The target is a STAS domain protein from Desulfuromonadia: MSGLTIERKHGGDSGERYVLGVGGDLTIPFAGEFRGALLEALDQAGSVEVDVSGVSAVDITGLQLLCSAHRAACTRQKGFFLTGRDNPVFAESVGLAGFERHVGCSRDVGKNCIWIGGDE

Our starting design is a 75-residue minibinder: GFEKFSKKDQRLIIQLKRLLYLLIILFGEKDPIKKDLLEAAYENIEHIEENMKDKDMRKVVKQYKKKVEKLIKKQ

The predicted pose of the binder on its target:
């Protein structure tokens, strides 16, 4: 599959979570489309989940957009969750870009930083 | 130059170029998440710089950090 795919749905116990199922290319040619999807999700719900289990290519621009969305969610006092991080393509990209941390960014009040290593 | 760096470091340079392109070209001046994008990029590049052991590569990373800082100041 080539290109970016985004599936939009509601999740959580009462459907309060807006879920973006992301597949394919989370890379610079599709950054504008991904940005739009992230902004839409942040506008519509108190909690956003991005599921990256289906991505097949990732570069730093996709990772940077995720980081930006997390910061925007924190500013708006909204939840932001990243699932599917064990996807080998995604995990390798995070490591290569140097995004992994033991401590969250300055806006990670709830210790929910999406870049803190969870695998050991 | 570029060829003297390890393959891993060469890939990081390519990624940093893509990141700078994103920050300059893909998002307009009034983009609602541009400020968050610029600030996050600066912080992430600073994290990479602080953890970079190779002095020559650290200088390269610092150059990208300075370019992002200039973009932030233009906001």
């Amino acid at each position: 599959m080539s290109g970016l795919t985004i599936e939009r749905k509601h999740g959580g116990d009462s459907g309060e979570r807006y879920v973006l199922g992301v597949g394919g290319d989370l890379t610079i040619p599709f950054a504008g489309e991904f940005r739009g999807a992230l902004l839409e999700a942040l506008d519509q719900a108190g909690s956003v989940e991005v599921d990256v289990s289906g991505v097949s290519a990732v570069d730093i621009t996709g990772l940077q957009l995720l980081c930006s969305a997390h910061r925007a969610a924190c500013t708006r006092q909204k939840g932001f969750f990243l699932t599917g991080r064990d996807n080998p393509v995604f995990a390798e990209s995070v490591g290569l870009a140097g995004f992994e941390r033991h401590v969250g960014c300055s806006r990670d009040v709830g210790k929910n930083c999406i870049w803190i290593g969870g695998d050991e | 130059g570029f060829e003297k760096f390890s393959k891993k470091d060469q890939r990081l340079i390519i990624q940093l170029k893509r990141l700078l392109y994103l920050l300059i070209i893909l998002f307009g001046e009034k983009d609602p998440i541009k400020k968050d994008l610029l600030e996050a990029a600066y912080e992430n590049i600073e994290h990479i710089e602080e953890n970079m052991k190779d002095k020559d590569m650290r200088k390269v990373v610092k150059q990208y950090k300075k370019k992002v800082e200039k973009l932030i100041k233009k906001q």

The site is mostly helical. On the target, Ile28, Ile60, Leu65 and Phe99 offer hydrophobic surface, while Arg35, Arg71 and Arg107 supply positive charge. The binder meets it with two helices and the loop between them. Every structure and outcome here comes from computation, and none from experiment.

Our first candidate makes two changes, Leu22Ala and Asn44Gln. Leu22 rests on the target's Thr61, and Asn44 hydrogen-bonds to its Gln64 and Arg101. The pair underperforms the starting design in silico. Ala22 touches Ile28 instead, while Gln44 trades the bond to Gln64 for one to the Gly98 backbone. A smaller side chain at 22 may leave space unfilled, though either change could be responsible.

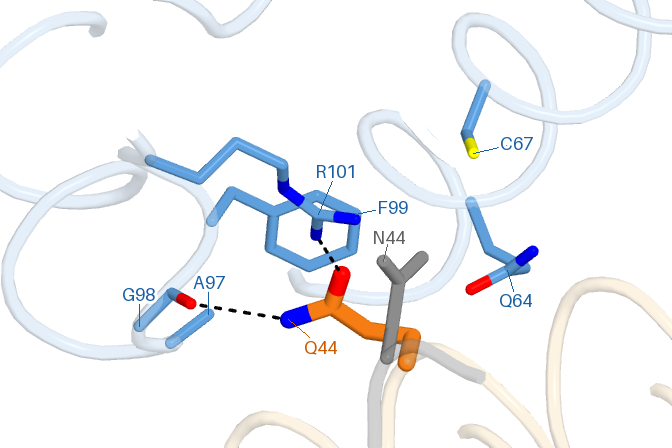
Asn44Gln near target Gln64, Gly98 and Arg101, with the old side chain gray, the new one orange and target residues blue. Throughout, dashed lines are the polar contacts of just the one model drawn; the text follows the consensus of the predictions, so the two can differ.

Next come Leu37Phe and Ala41Arg. Both original residues contact the target's Gln64, and Leu37 also meets Leu65 and Ser68. This candidate is expected to reduce affinity sharply. It cannot be placed reliably on the target, so crowding by two larger side chains is only a guess.

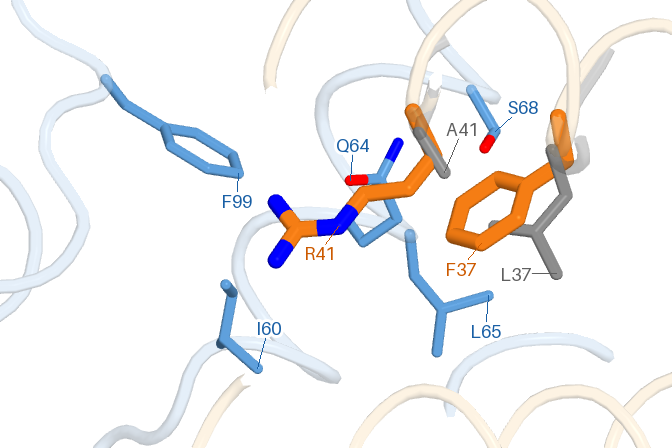
Leu37Phe and Ala41Arg, overlaid on the earlier pose, near target Gln64, Leu65 and Ser68.

Now consider Gln15Leu with Ala40Phe. Gln15 hydrogen-bonds to the backbone of the target's Ile60, and Ala40 sits against its Cys67 and Arg71. In silico, the candidate underperforms badly, and its position is uncertain. Leucine's side chain cannot make that hydrogen bond, and a ring may not fit at 40.

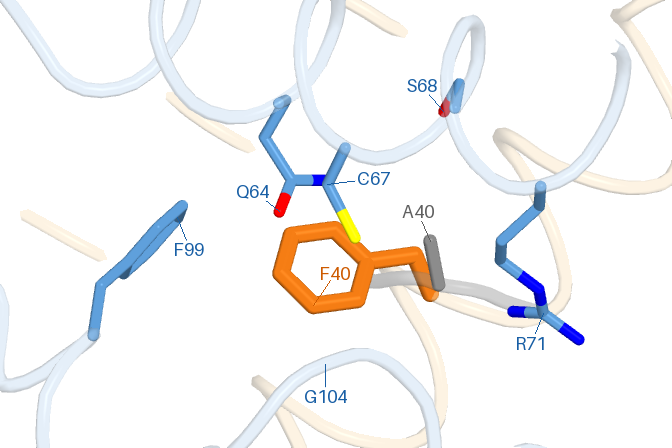
Ala40Phe beside target Cys67, Ser68 and Arg71.

Arg18Leu and Leu19Tyr both fall in the first helix. Arg18 forms a salt bridge with the target's Asp59, and Leu19 lies against its Ile60 and Gln64. We see a large drop in predicted affinity. Tyr19 adds a hydrogen bond to Gln64, but the bridge disappears and contacts slip elsewhere, including binder Leu37 against target Ser68. Perhaps the bulkier tyrosine shifts the binder.

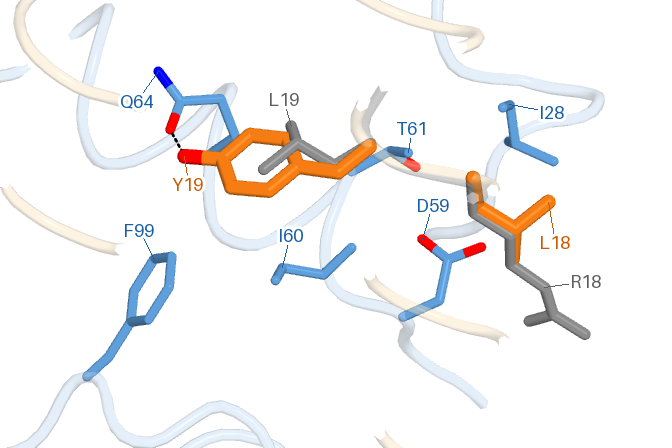
Arg18Leu and Leu19Tyr near target Ile28, Asp59, Ile60 and Gln64.

With Pro32Gln and Leu37Lys, we replace a proline that grazes the target's Arg35 and Leu39, and the leucine lying on its Leu65. The result is a steep loss in silico, with no dependable binding geometry. Putting lysine's charge against a hydrophobic neighbour is a plausible cause.

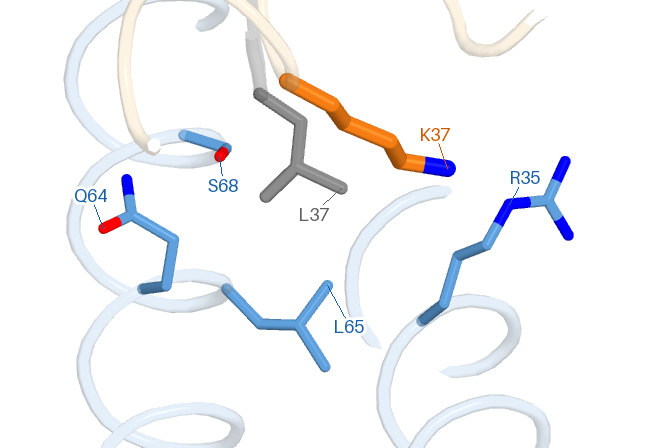
Leu37Lys, overlaid on the earlier pose, near target Gln64, Leu65 and Ser68.

Take Ala40Tyr and His47Asn. Ala40 faces the target's Cys67 and Arg71, while His47 bonds to its Glu100 backbone and touches Arg101. Affinity is expected to fall greatly, and the placement is unresolved. Both aromatic rings tried at 40 accompany large losses, suggesting limited room, although neither comes alone.

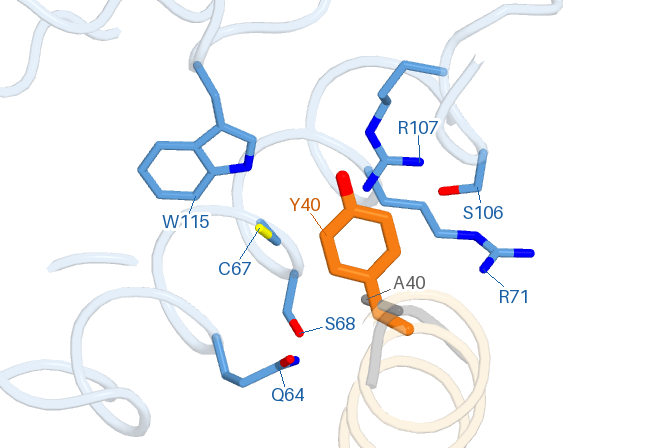
Ala40Tyr near target Cys67, Arg71 and Arg107.

Leu22Ile and Leu37Ile alter only the branching of two side chains, one on the target's Thr61, the other on its Gln64, Leu65 and Ser68. This candidate underperforms by a wide margin in silico. Ile22 adds Ala31 and Leu65 as partners, while Ile37 loses Leu65. Branching beside the backbone suits helices less well, which may contribute, but the contacts hardly explain so large a loss.

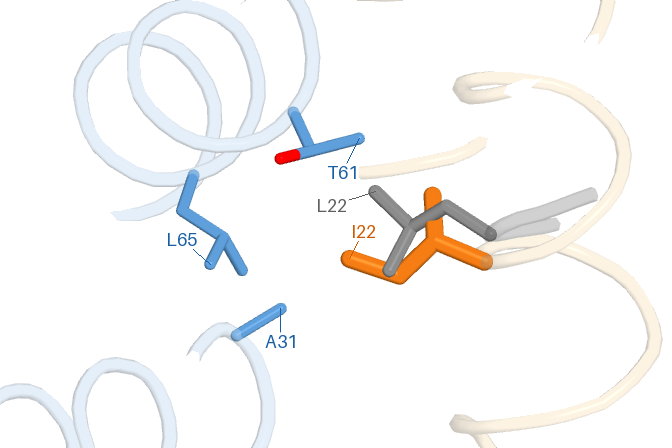
Leu22Ile near target Ala31, Thr61 and Leu65.

We turn to Pro32Asp and Asp36Glu, early in the second helix. Pro32 only brushes the target, and Asp36 pairs with its Arg107. Together they are expected to enhance affinity greatly, and this candidate becomes the current lead. Asp32 forms a salt bridge with Arg76. Glu36 bridges both Arg71 and Arg107 and lies along Ser68 and Ala72. Nearby, the binder's Leu26 and Glu29 engage target Arg35 as its Phe27 lets go. Better pairing of acids with arginines probably helps, though the credit cannot be divided.

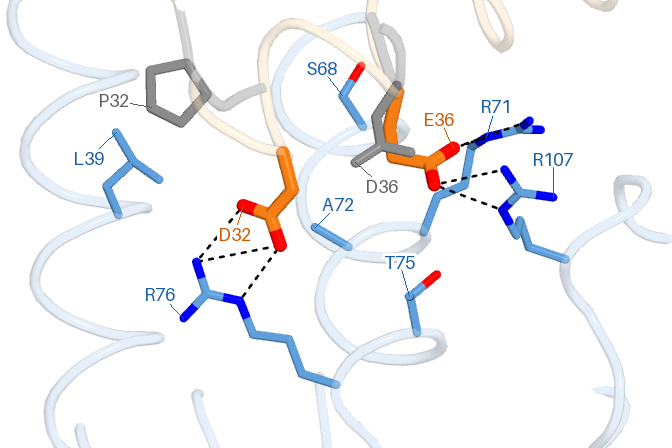
Pro32Asp and Asp36Glu near target Arg71, Arg76 and Arg107.

On that background we try Arg18Thr and Leu37Met, replacing the partner of target Asp59 and the leucine against target Gln64, Leu65 and Ser68. In silico this ties with the current lead, which stays. Thr18 keeps only Ile28, so the salt bridge looks dispensable here. Met37 retains Leu65 and Ser68, perhaps because it is hydrophobic and flexible enough to fill leucine's place.

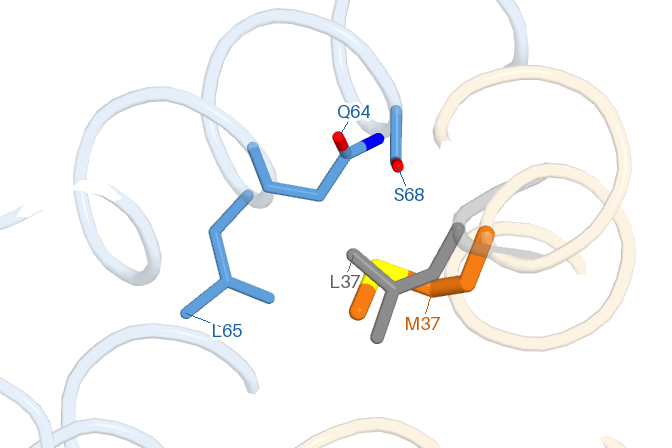
Leu37Met against target Gln64, Leu65 and Ser68.

Asp32Glu and Ile33Leu follow. Asp32 pairs with the target's Arg76, and Ile33 now nestles among its Leu38, Leu39, Leu42 and Ala69. Predicted affinity is essentially unchanged, and the pair is not kept. Glu32 preserves the bridge, and Leu33 covers much the same patch, so the same chemistry in a different shape seems acceptable.

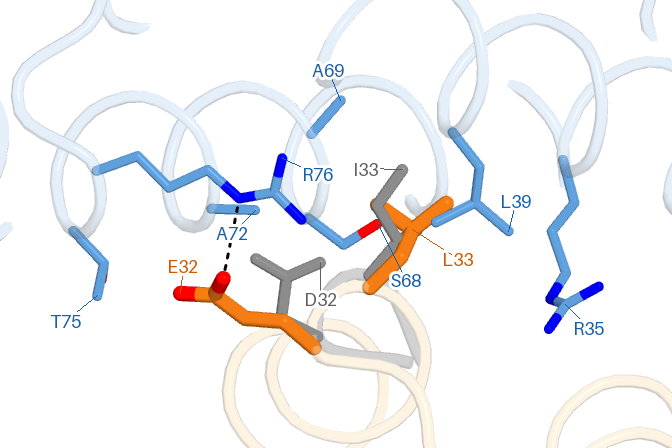
Asp32Glu and Ile33Leu near target Leu39, Ala69 and Arg76.

What about Glu39Tyr with His47Arg? Glu39 bridges the target's Arg71 and Arg107, and His47 contacts its Glu100 and Arg101. The candidate performs on a par with the current lead in silico and is set aside. Tyr39 merely skims Arg71, and Arg47 puts positive charge beside Arg101. Apparently neither original contact is essential.

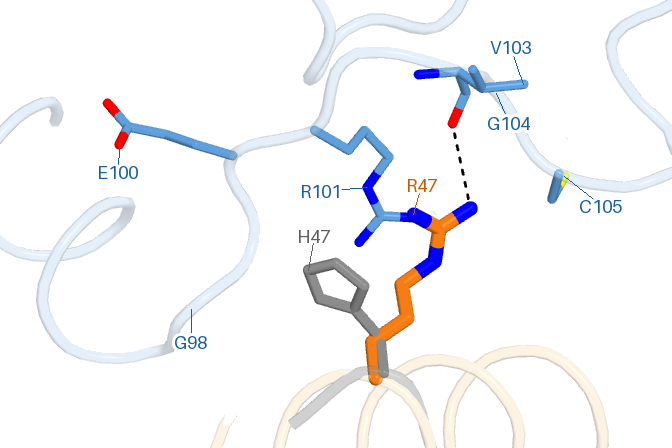
His47Arg near target Glu100 and Arg101.

Glu39Arg and Asn44His replace that same bridging glutamate and the asparagine bonded to target Gln64 and Arg101. This candidate outperforms the current lead in silico and takes its place. His44 hydrogen-bonds to the Ala97 backbone and settles against Gly98 and Phe99. Arg39 sits near the like-charged Arg107, which offers no obvious benefit. The histidine's fit is the easier explanation, but it is never tested alone.

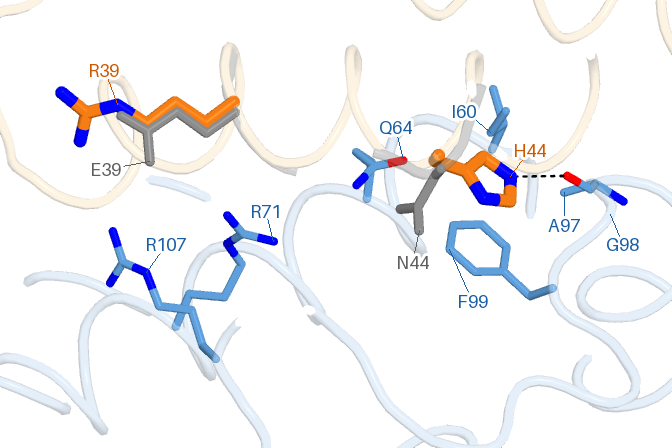
Glu39Arg and Asn44His near target Arg71, Ala97, Phe99 and Arg107.

From there we make Arg18Tyr and Ile33Glu. Arg18 contacts the target's Ile28 and Asp59, and Ile33 occupies its leucine-rich patch. These changes are expected to reduce affinity. Tyr18 keeps only Ile28, and Glu33 only Leu39. Since threonine is tolerated at 18 without the bridge, an acid on the hydrophobic patch is the likelier problem.

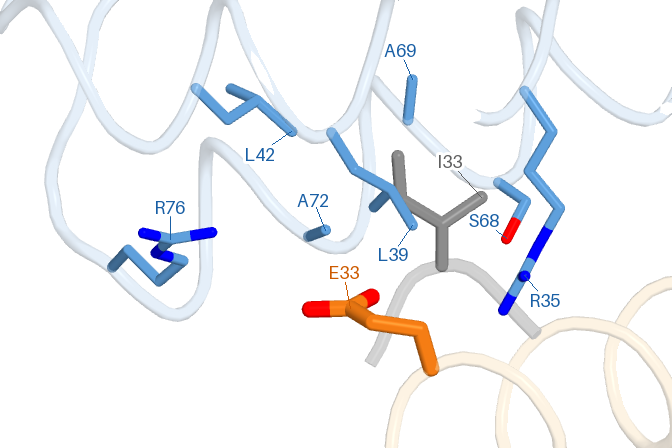
Ile33Glu near target Leu39, Leu42 and Ala69.

Glu29Asp shortens a loop residue paired with target Arg35, and Arg39Ala trims the side chain near target Arg107. In silico, the combination underperforms. Asp29 holds no stable contact, and Ala39 scarcely reaches Arg71. Aspartate may be too short to reach Arg35, though losing Arg39 could also matter.

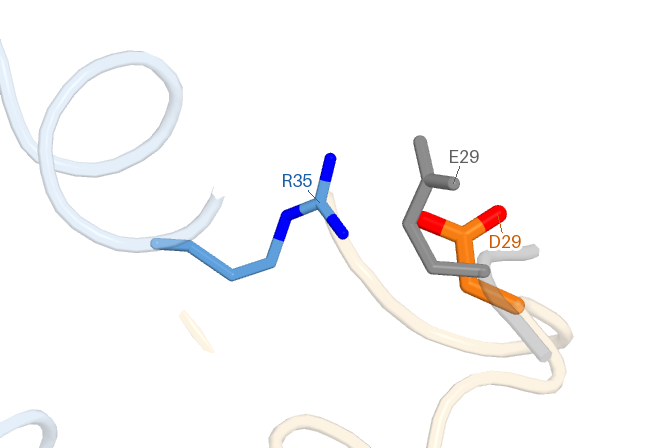
Glu29Asp beside target Arg35.

Now we pair Glu36Ile with Ala40Leu. Glu36 bridges the target's Arg71 and Arg107, and Ala40 contacts its Gln64 and Arg71. Expected affinity holds about level, so the current lead remains. Ile36 still lies on Ser68, Arg71 and Ala72, and Leu40 meets Cys67 and Ser68. Hydrophobic contact may offset the lost salt bridges, and position 40 evidently has room for more than alanine.

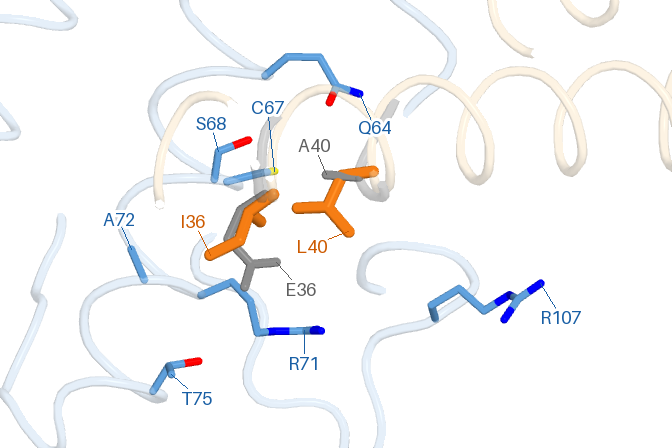
Glu36Ile and Ala40Leu near target Cys67, Ser68, Arg71 and Ala72.

Leu22Arg and Ile33Met alter two hydrophobic contacts. Leu22 now touches the target's Ile28, Ala31, Thr61 and Leu65, and Ile33 sits on its leucine-rich patch. The candidate heavily underperforms in silico, with no trustworthy placement. A charge in the largely nonpolar surroundings of 22 is my main suspect, though methionine may contribute.

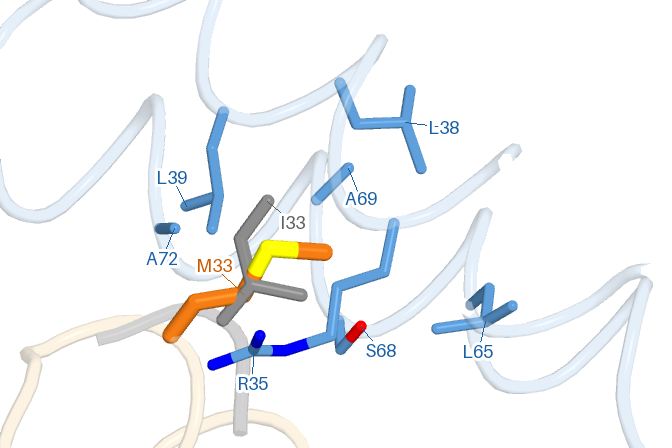
Ile33Met near target Leu38, Leu39 and Ala69.

The best design overall carries Pro32Asp, Asp36Glu, Glu39Arg and Asn44His, and far outperforms the start in silico, with a confidently predicted interface: GFEKFSKKDQRLIIQLKRLLYLLIILFGEKDDIKKELLRAAYEHIEHIEENMKDKDMRKVVKQYKKKVEKLIKKQ

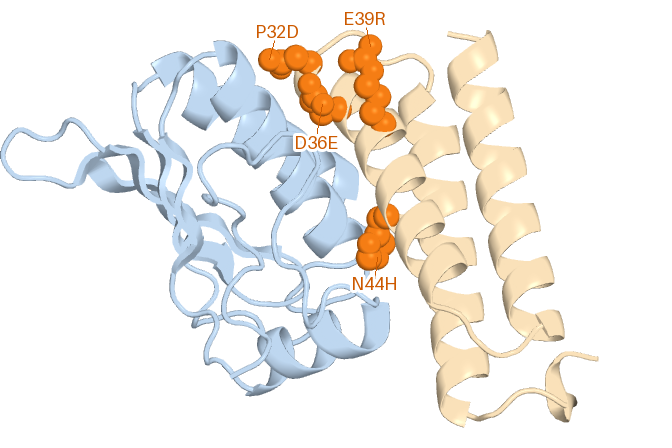
The final complex, target pale blue and binder pale orange, with changed side chains as orange spheres.

So what does this target want? The predictions favor a hydrophobic core: leucine at binder positions 19 and 22, isoleucine or leucine at 33, and leucine or methionine at 37. Around it they favor acids facing arginines, with Glu29 at target Arg35, aspartate or glutamate at 32 for Arg76, and Glu36 at Arg71 and Arg107, although isoleucine serves there alongside Leu40. Gln15 and His44 supply hydrogen bonds to the target's backbone, while positions 18, 39 and 47 tolerate some variety.

The predictions disfavor charges at 22, 33 and 37, aromatic rings at 19, 37 and 40, and a shorter acid at 29. Because every candidate carries two changes, each of these single-position preferences remains an inference.